Interviewer: The target is an Arm DNA-binding domain-containing protein from Hyphomicrobiales, and the binder is an 89-residue helical minibinder.

Target: MARHKLADSKIKSLTKPGVYGDGDGLYLRVQPSGSRSWVFIWRRFGTRREMGFGPYGSGSGHVSLAAARIKAEEARAIVGVGGEPYPHRSDH

Starting design: SLKKEIEELDKEIDEIADEIEELSEEKAKRVLEILNGVDLSDYEGNVRYELFLLLDEFVPENLSLEERIKKQKEFIEYIKKKKKEVENQ

How does it sit?

Designer: Every structure and binding change here is computed, not measured. The binder's first helix meets the target's R43, F45 and G46. A binder loop runs past the target's K16 and V19, while Y49 and F52 on the binder's third helix cover the target's I41.

Interviewer: The binder's loop residue N46 rests on the target's Y27 and shares a backbone hydrogen bond with its V19. Does N46E weaken or strengthen predicted binding?

Designer: It weakens it, and the model finds no convincing placement. A longer, charged side chain may fit poorly against that ring.

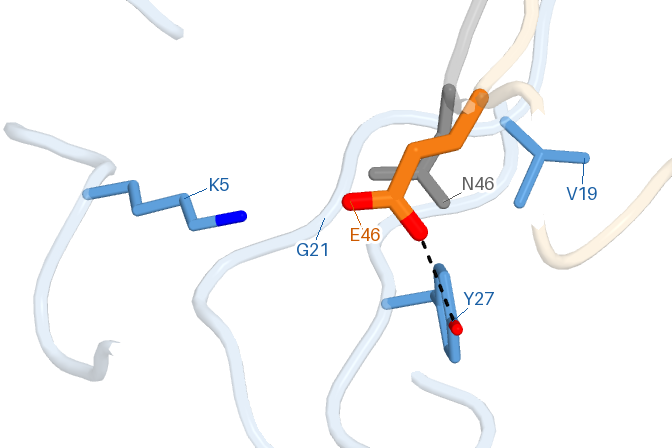
N46E near the target's V19 and Y27, with the old side chain gray, the new one orange and target residues blue. Each close-up shows one of several predicted models, with close polar atoms joined by dashes; a bond that most other predictions lack is treated as absent in the text.

Interviewer: Q72, on the binder's fourth helix, grazes the target's R43 and G46. Up, down or flat: what is predicted for Q72N?

Designer: Flat, so we keep the baseline, our best design so far. Asparagine hydrogen-bonds to the target's G46 backbone, but one neutral amide seems about as good as the other.

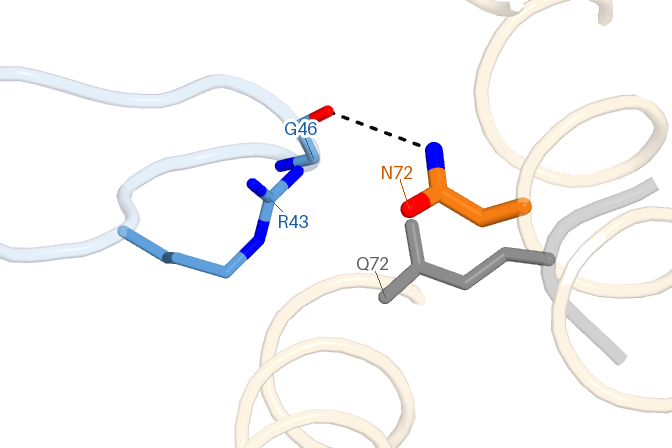
Q72N beside the target's R43 and G46.

Interviewer: On the first helix, I6 lies against the target's F45 and G46, and E21 forms a salt bridge with its K5. Might I6V with E21K be expected to bind more poorly?

Designer: Yes, poorer binding is expected, with no reliable pose. Valine offers less hydrophobic surface and lysine could repel the target's K5; either might be responsible.

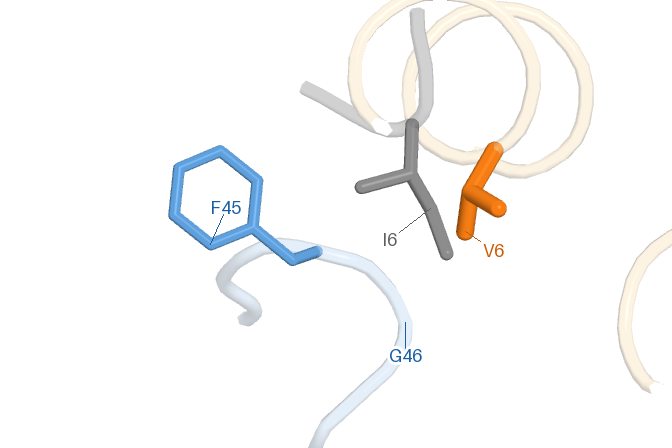
I6V beside the target's F45 and G46.

Interviewer: The binder's D14, on the first helix, has no lasting contact, and Q72 only brushes the target's R43 and G46. Say whether D14E with Q72K raises predicted binding.

Designer: It lowers it sharply, and the placement becomes uncertain. A positive charge near the target's R43 is a plausible cause, though the substitutions aren't separated.

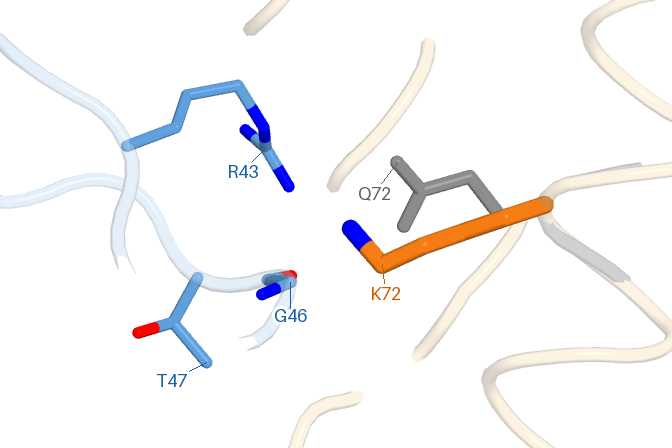
Q72K, laid onto the earlier design's pose, near the target's R43, G46 and T47.

Interviewer: Also on the first helix, E7 leans on the target's F45 and D18 just reaches its M1. Compare E7Y plus D18E with the baseline: which is predicted to bind more tightly?

Designer: The variant, by a wide margin, so it becomes the baseline. The binder's E18 lies against the target's M1 and hydrogen-bonds to its backbone, and the binder's D14 touches M1 too. The binder's R48 gains hydrogen bonds to the target's Y27 and I41 backbone. Glutamate's reach may help, but Y7 could contribute despite having no persistent contact.

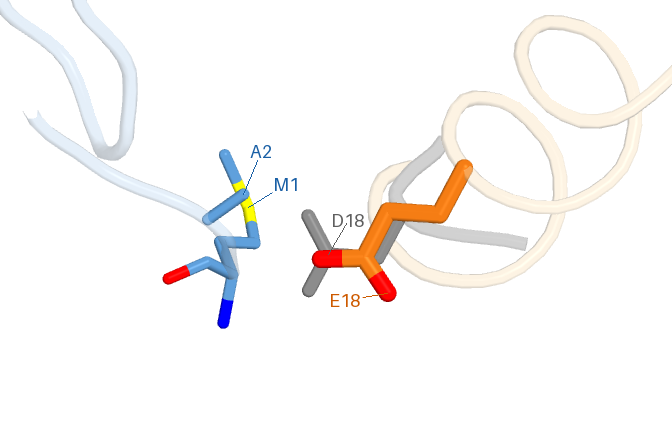
D18E beside the target's M1 and A2.

Interviewer: The binder's E21 still pairs with the target's K5. Does E21D weaken or strengthen modelled binding?

Designer: It weakens it greatly, leaving no trustworthy pose. The charge is unchanged, so perhaps aspartate falls short of the lysine or suits the helix less well.

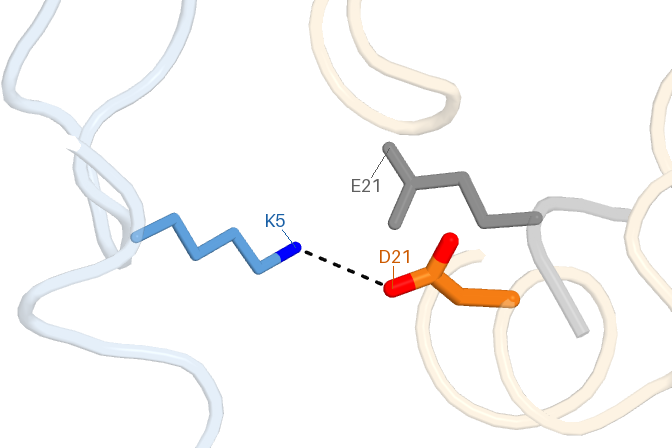
E21D near the target's K5.

Interviewer: The binder's D56, on the third helix, forms a salt bridge with the target's R48, and its loop residue E61 sits against the target's T47. Is the prediction for D56I with E61L up, down or flat?

Designer: Far down, with no settled placement. Swapping both acids for hydrophobic residues probably suits this arginine-rich region badly, though I can't divide the blame.

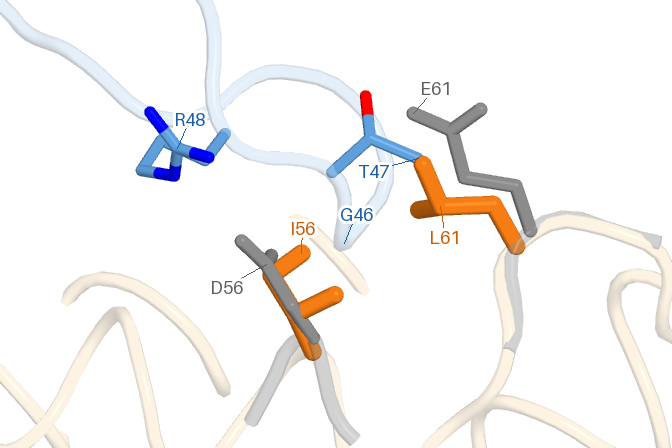
D56I and E61L, laid onto the earlier design's pose, near the target's G46, T47 and R48.

Interviewer: The binder's loop residue D42 skims the target's K16, and D56 pairs with the target's R48. Might D42G with D56E be expected to bind more poorly?

Designer: Yes, much more poorly, and the model can't place it with confidence. Glycine may loosen the loop, or the longer acid may shift the salt bridge.

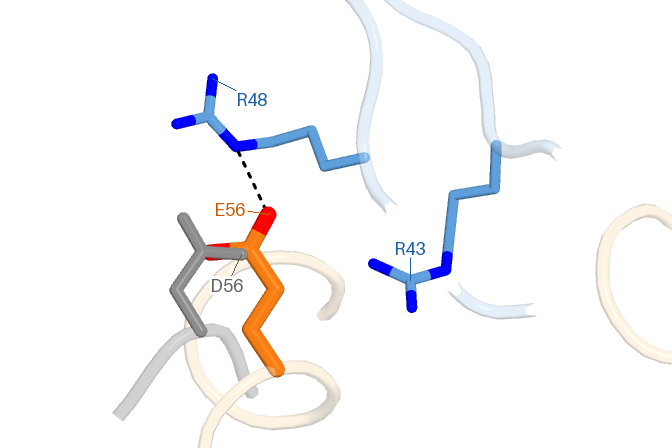
D56E near the target's R43 and R48.

Interviewer: In this baseline, the binder's N46 touches and hydrogen-bonds to the target's Y27. Say whether N46S raises predicted binding.

Designer: It does, and we carry it forward. Serine stays against the target's Y27 and restores the starting backbone bond to its V19, although the binder's R48 loses its bonds to the target's Y27 and I41. Considering glutamate's result, I infer that a small, neutral residue fits best here.

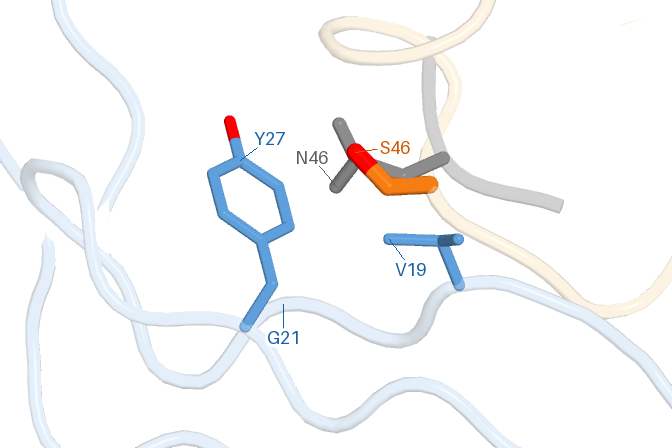
N46S beside the target's V19 and Y27.

Interviewer: In the same loop, D42 now makes a backbone hydrogen bond to the target's K16, and G45 grazes its V19 and Y20. Which is expected to bind more tightly, D42R with G45Y or the baseline?

Designer: The variant, which becomes the baseline. Both new residues touch the target only lightly, but the binder's S41 bonds through its backbone to the target's K16, and the binder's E44 pairs backbone to backbone with the target's P17 and V19. Either substitution may help the loop settle there. The salt bridges to the target's K5 and K16 disappear, so neither seems essential.

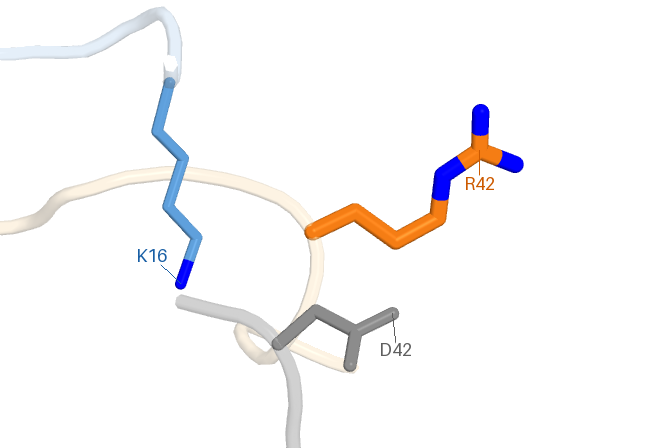
D42R near the target's K16, with the old binder laid onto the new pose.

Interviewer: The binder's Q72 remains in light contact with the target's R43 and G46. Does Q72I weaken or strengthen predicted binding?

Designer: It weakens it. Isoleucine nestles against the target's G46, but it cannot hydrogen-bond through its side chain as the amides can, which may matter in these polar surroundings.

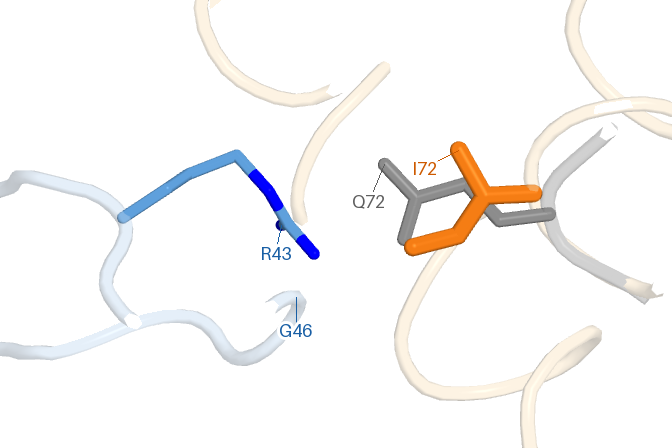
Q72I beside the target's R43 and G46.

Interviewer: On the third helix, the binder's R48 again hydrogen-bonds to the target's Y27 and I41 backbone. Its Y49 covers the target's V19 and I41 and bonds to R29. Up, down or flat for R48K with Y49E?

Designer: Predicted binding goes far down, with no dependable pose. Lysine lacks arginine's spread of hydrogen-bond donors, and glutamate puts charge on a hydrophobic patch. Either could be costly.

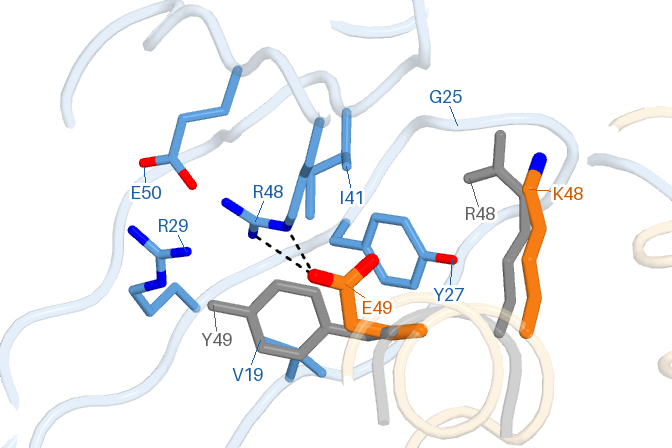
R48K and Y49E near the target's V19, Y27, R29 and I41.

Interviewer: The binder's D14 rests on the target's M1, and Y49 on its V19 and I41. Might D14E with Y49H be expected to bind more poorly?

Designer: Yes, far more poorly, again without a clear placement. Histidine may cover the patch less well and miss the target's R29. But D14E also appears in another much weaker pair, so I can't single out histidine.

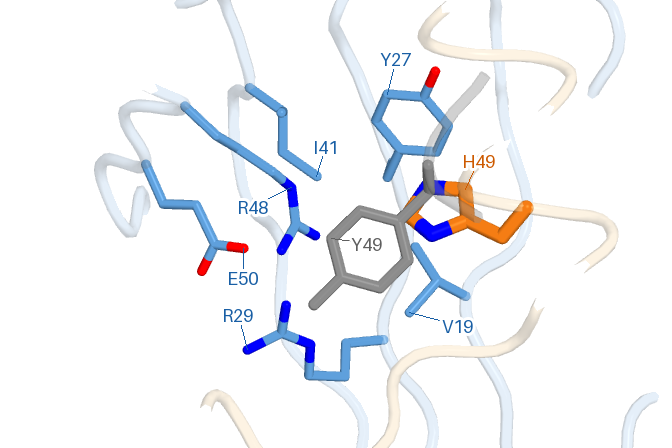
Y49H near the target's V19, R29 and I41.

Interviewer: Back at the binder's Q72, at the edge of the target's R43 and G46: say whether Q72R raises predicted binding.

Designer: It lowers it substantially. Arginine bonds to the target's G46 backbone but brings positive charge close to its R43, and the binder's I6 and D10 lose contacts nearby. Repulsion is the likely reason, consistent with the variant carrying lysine here.

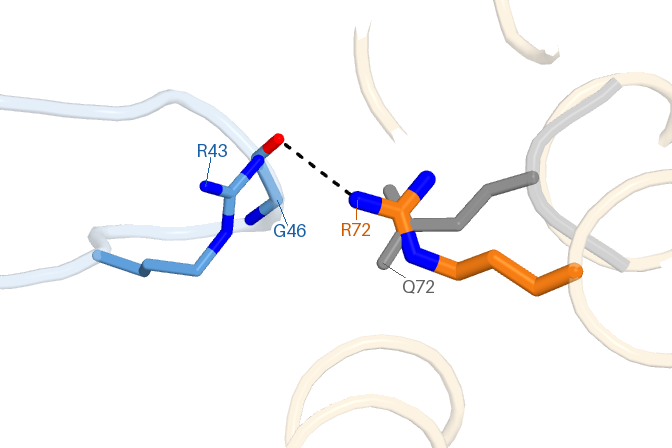
Q72R beside the target's R43 and G46.

Interviewer: D10, on the binder's first helix, lies against the target's R43, forms a salt bridge with it and hydrogen-bonds to the G46 backbone. Which should bind more tightly, D10Q or the baseline?

Designer: The baseline is predicted to, by a long way. Glutamine still touches the target's R43 but makes neither polar interaction. The binder's D56 pairs with that arginine instead, apparently without compensating. This single substitution argues for a short acid at position 10.

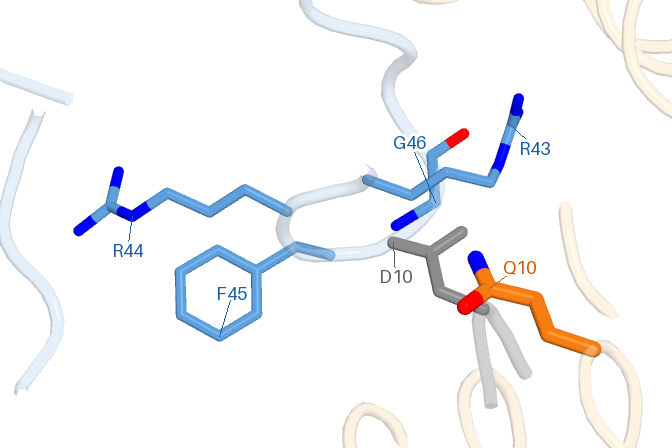
D10Q near the target's R43, F45 and G46.

Interviewer: The binder's E44 pairs with the backbone of the target's P17 and V19 and touches its Y20. L53, on the third helix, brushes the target's R48. Do E44W and L53I weaken or strengthen modelled binding?

Designer: They weaken it greatly. Tryptophan keeps the target's P17 and Y20 but loses V19, while isoleucine presses against the target's R48. The binder's R68 also ends up near the target's like-charged R43. Either substitution might disturb the overall seating.

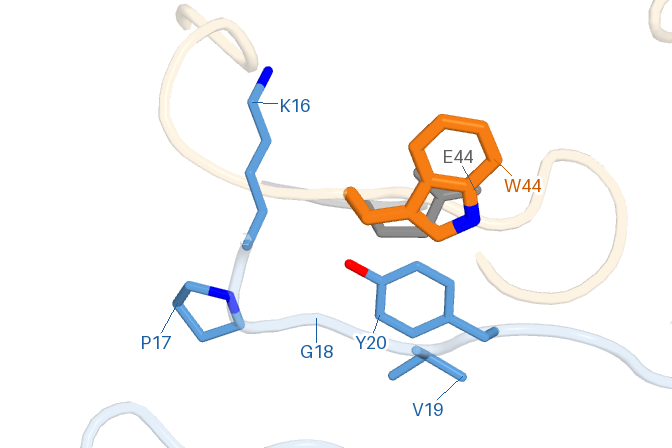
E44W near the target's P17, V19 and Y20.

Interviewer: The binder's Y45 just touches the target's V19, and L55, on the third helix, lies against its R43. Up, down or flat for Y45Q with L55V?

Designer: The prediction is far down. Glutamine grazes the target's G18 and V19, valine still meets R43, and some polar contacts even return, so the contacts don't explain the drop.

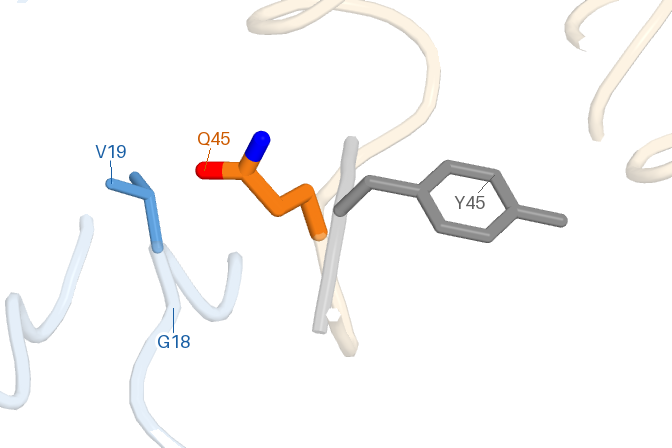
Y45Q beside the target's G18 and V19.

Interviewer: K3, on the binder's first helix, rests on the target's F45, and D56 pairs with the target's R48. Might K3E with D56E be expected to bind more poorly?

Designer: Yes, poorer binding is expected. Both contacts survive, though the binder's D14 leaves the target's M1. The cause is unclear, and D56E never appears alone.

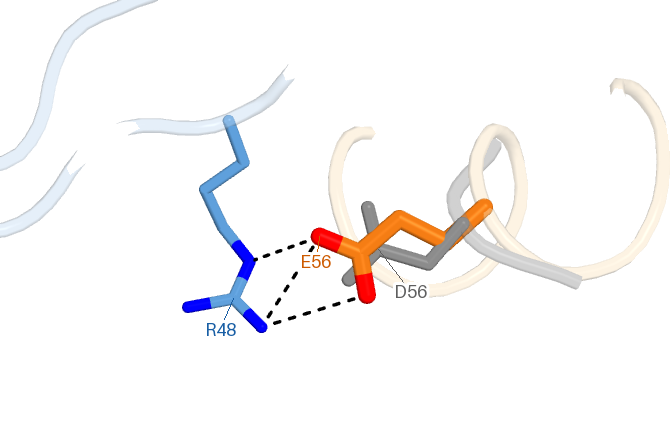
D56E beside the target's R48.

Interviewer: Which design comes out best overall?

Designer: The one carrying E7Y, D18E, D42R, G45Y and N46S. Its interface is confidently modelled, and it is predicted to bind far better than the start.

Final design: SLKKEIYELDKEIDEIAEEIEELSEEKAKRVLEILNGVDLSRYEYSVRYELFLLLDEFVPENLSLEERIKKQKEFIEYIKKKKKEVENQ

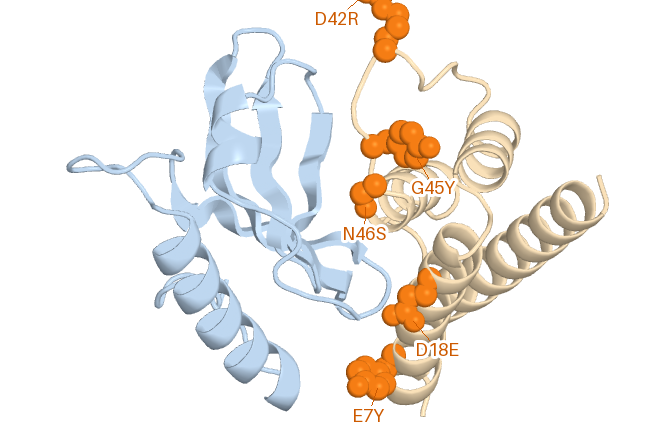
The whole final complex, with the target pale blue, the binder pale orange and side chains that differ from the start as orange spheres.

Interviewer: What does this target want from a binder?

Designer: The predictions favor acids facing its arginines: the binder's D10 at the target's R43 and, less directly shown, D56 at the target's R48. They favor hydrophobic cover from the binder's I6 on the target's F45, and from its aromatic Y49 and F52 over the target's V19 and I41, though F52 is never varied. The binder's R48 adds hydrogen bonds alongside.

They also favor a binder loop whose backbone pairs with the target's K16, P17 and V19, with a small polar residue at binder position 46 against the target's Y27. Glutamate at binder position 18 reaches the target's M1, though its benefit is seen only together with Y7.

Avoid neutralizing the binder's D10, shortening its E21 or putting glutamate at its position 46. At binder position 72, the predictions favor a neutral amide over a hydrophobic residue, and especially over a positive charge beside the target's R43.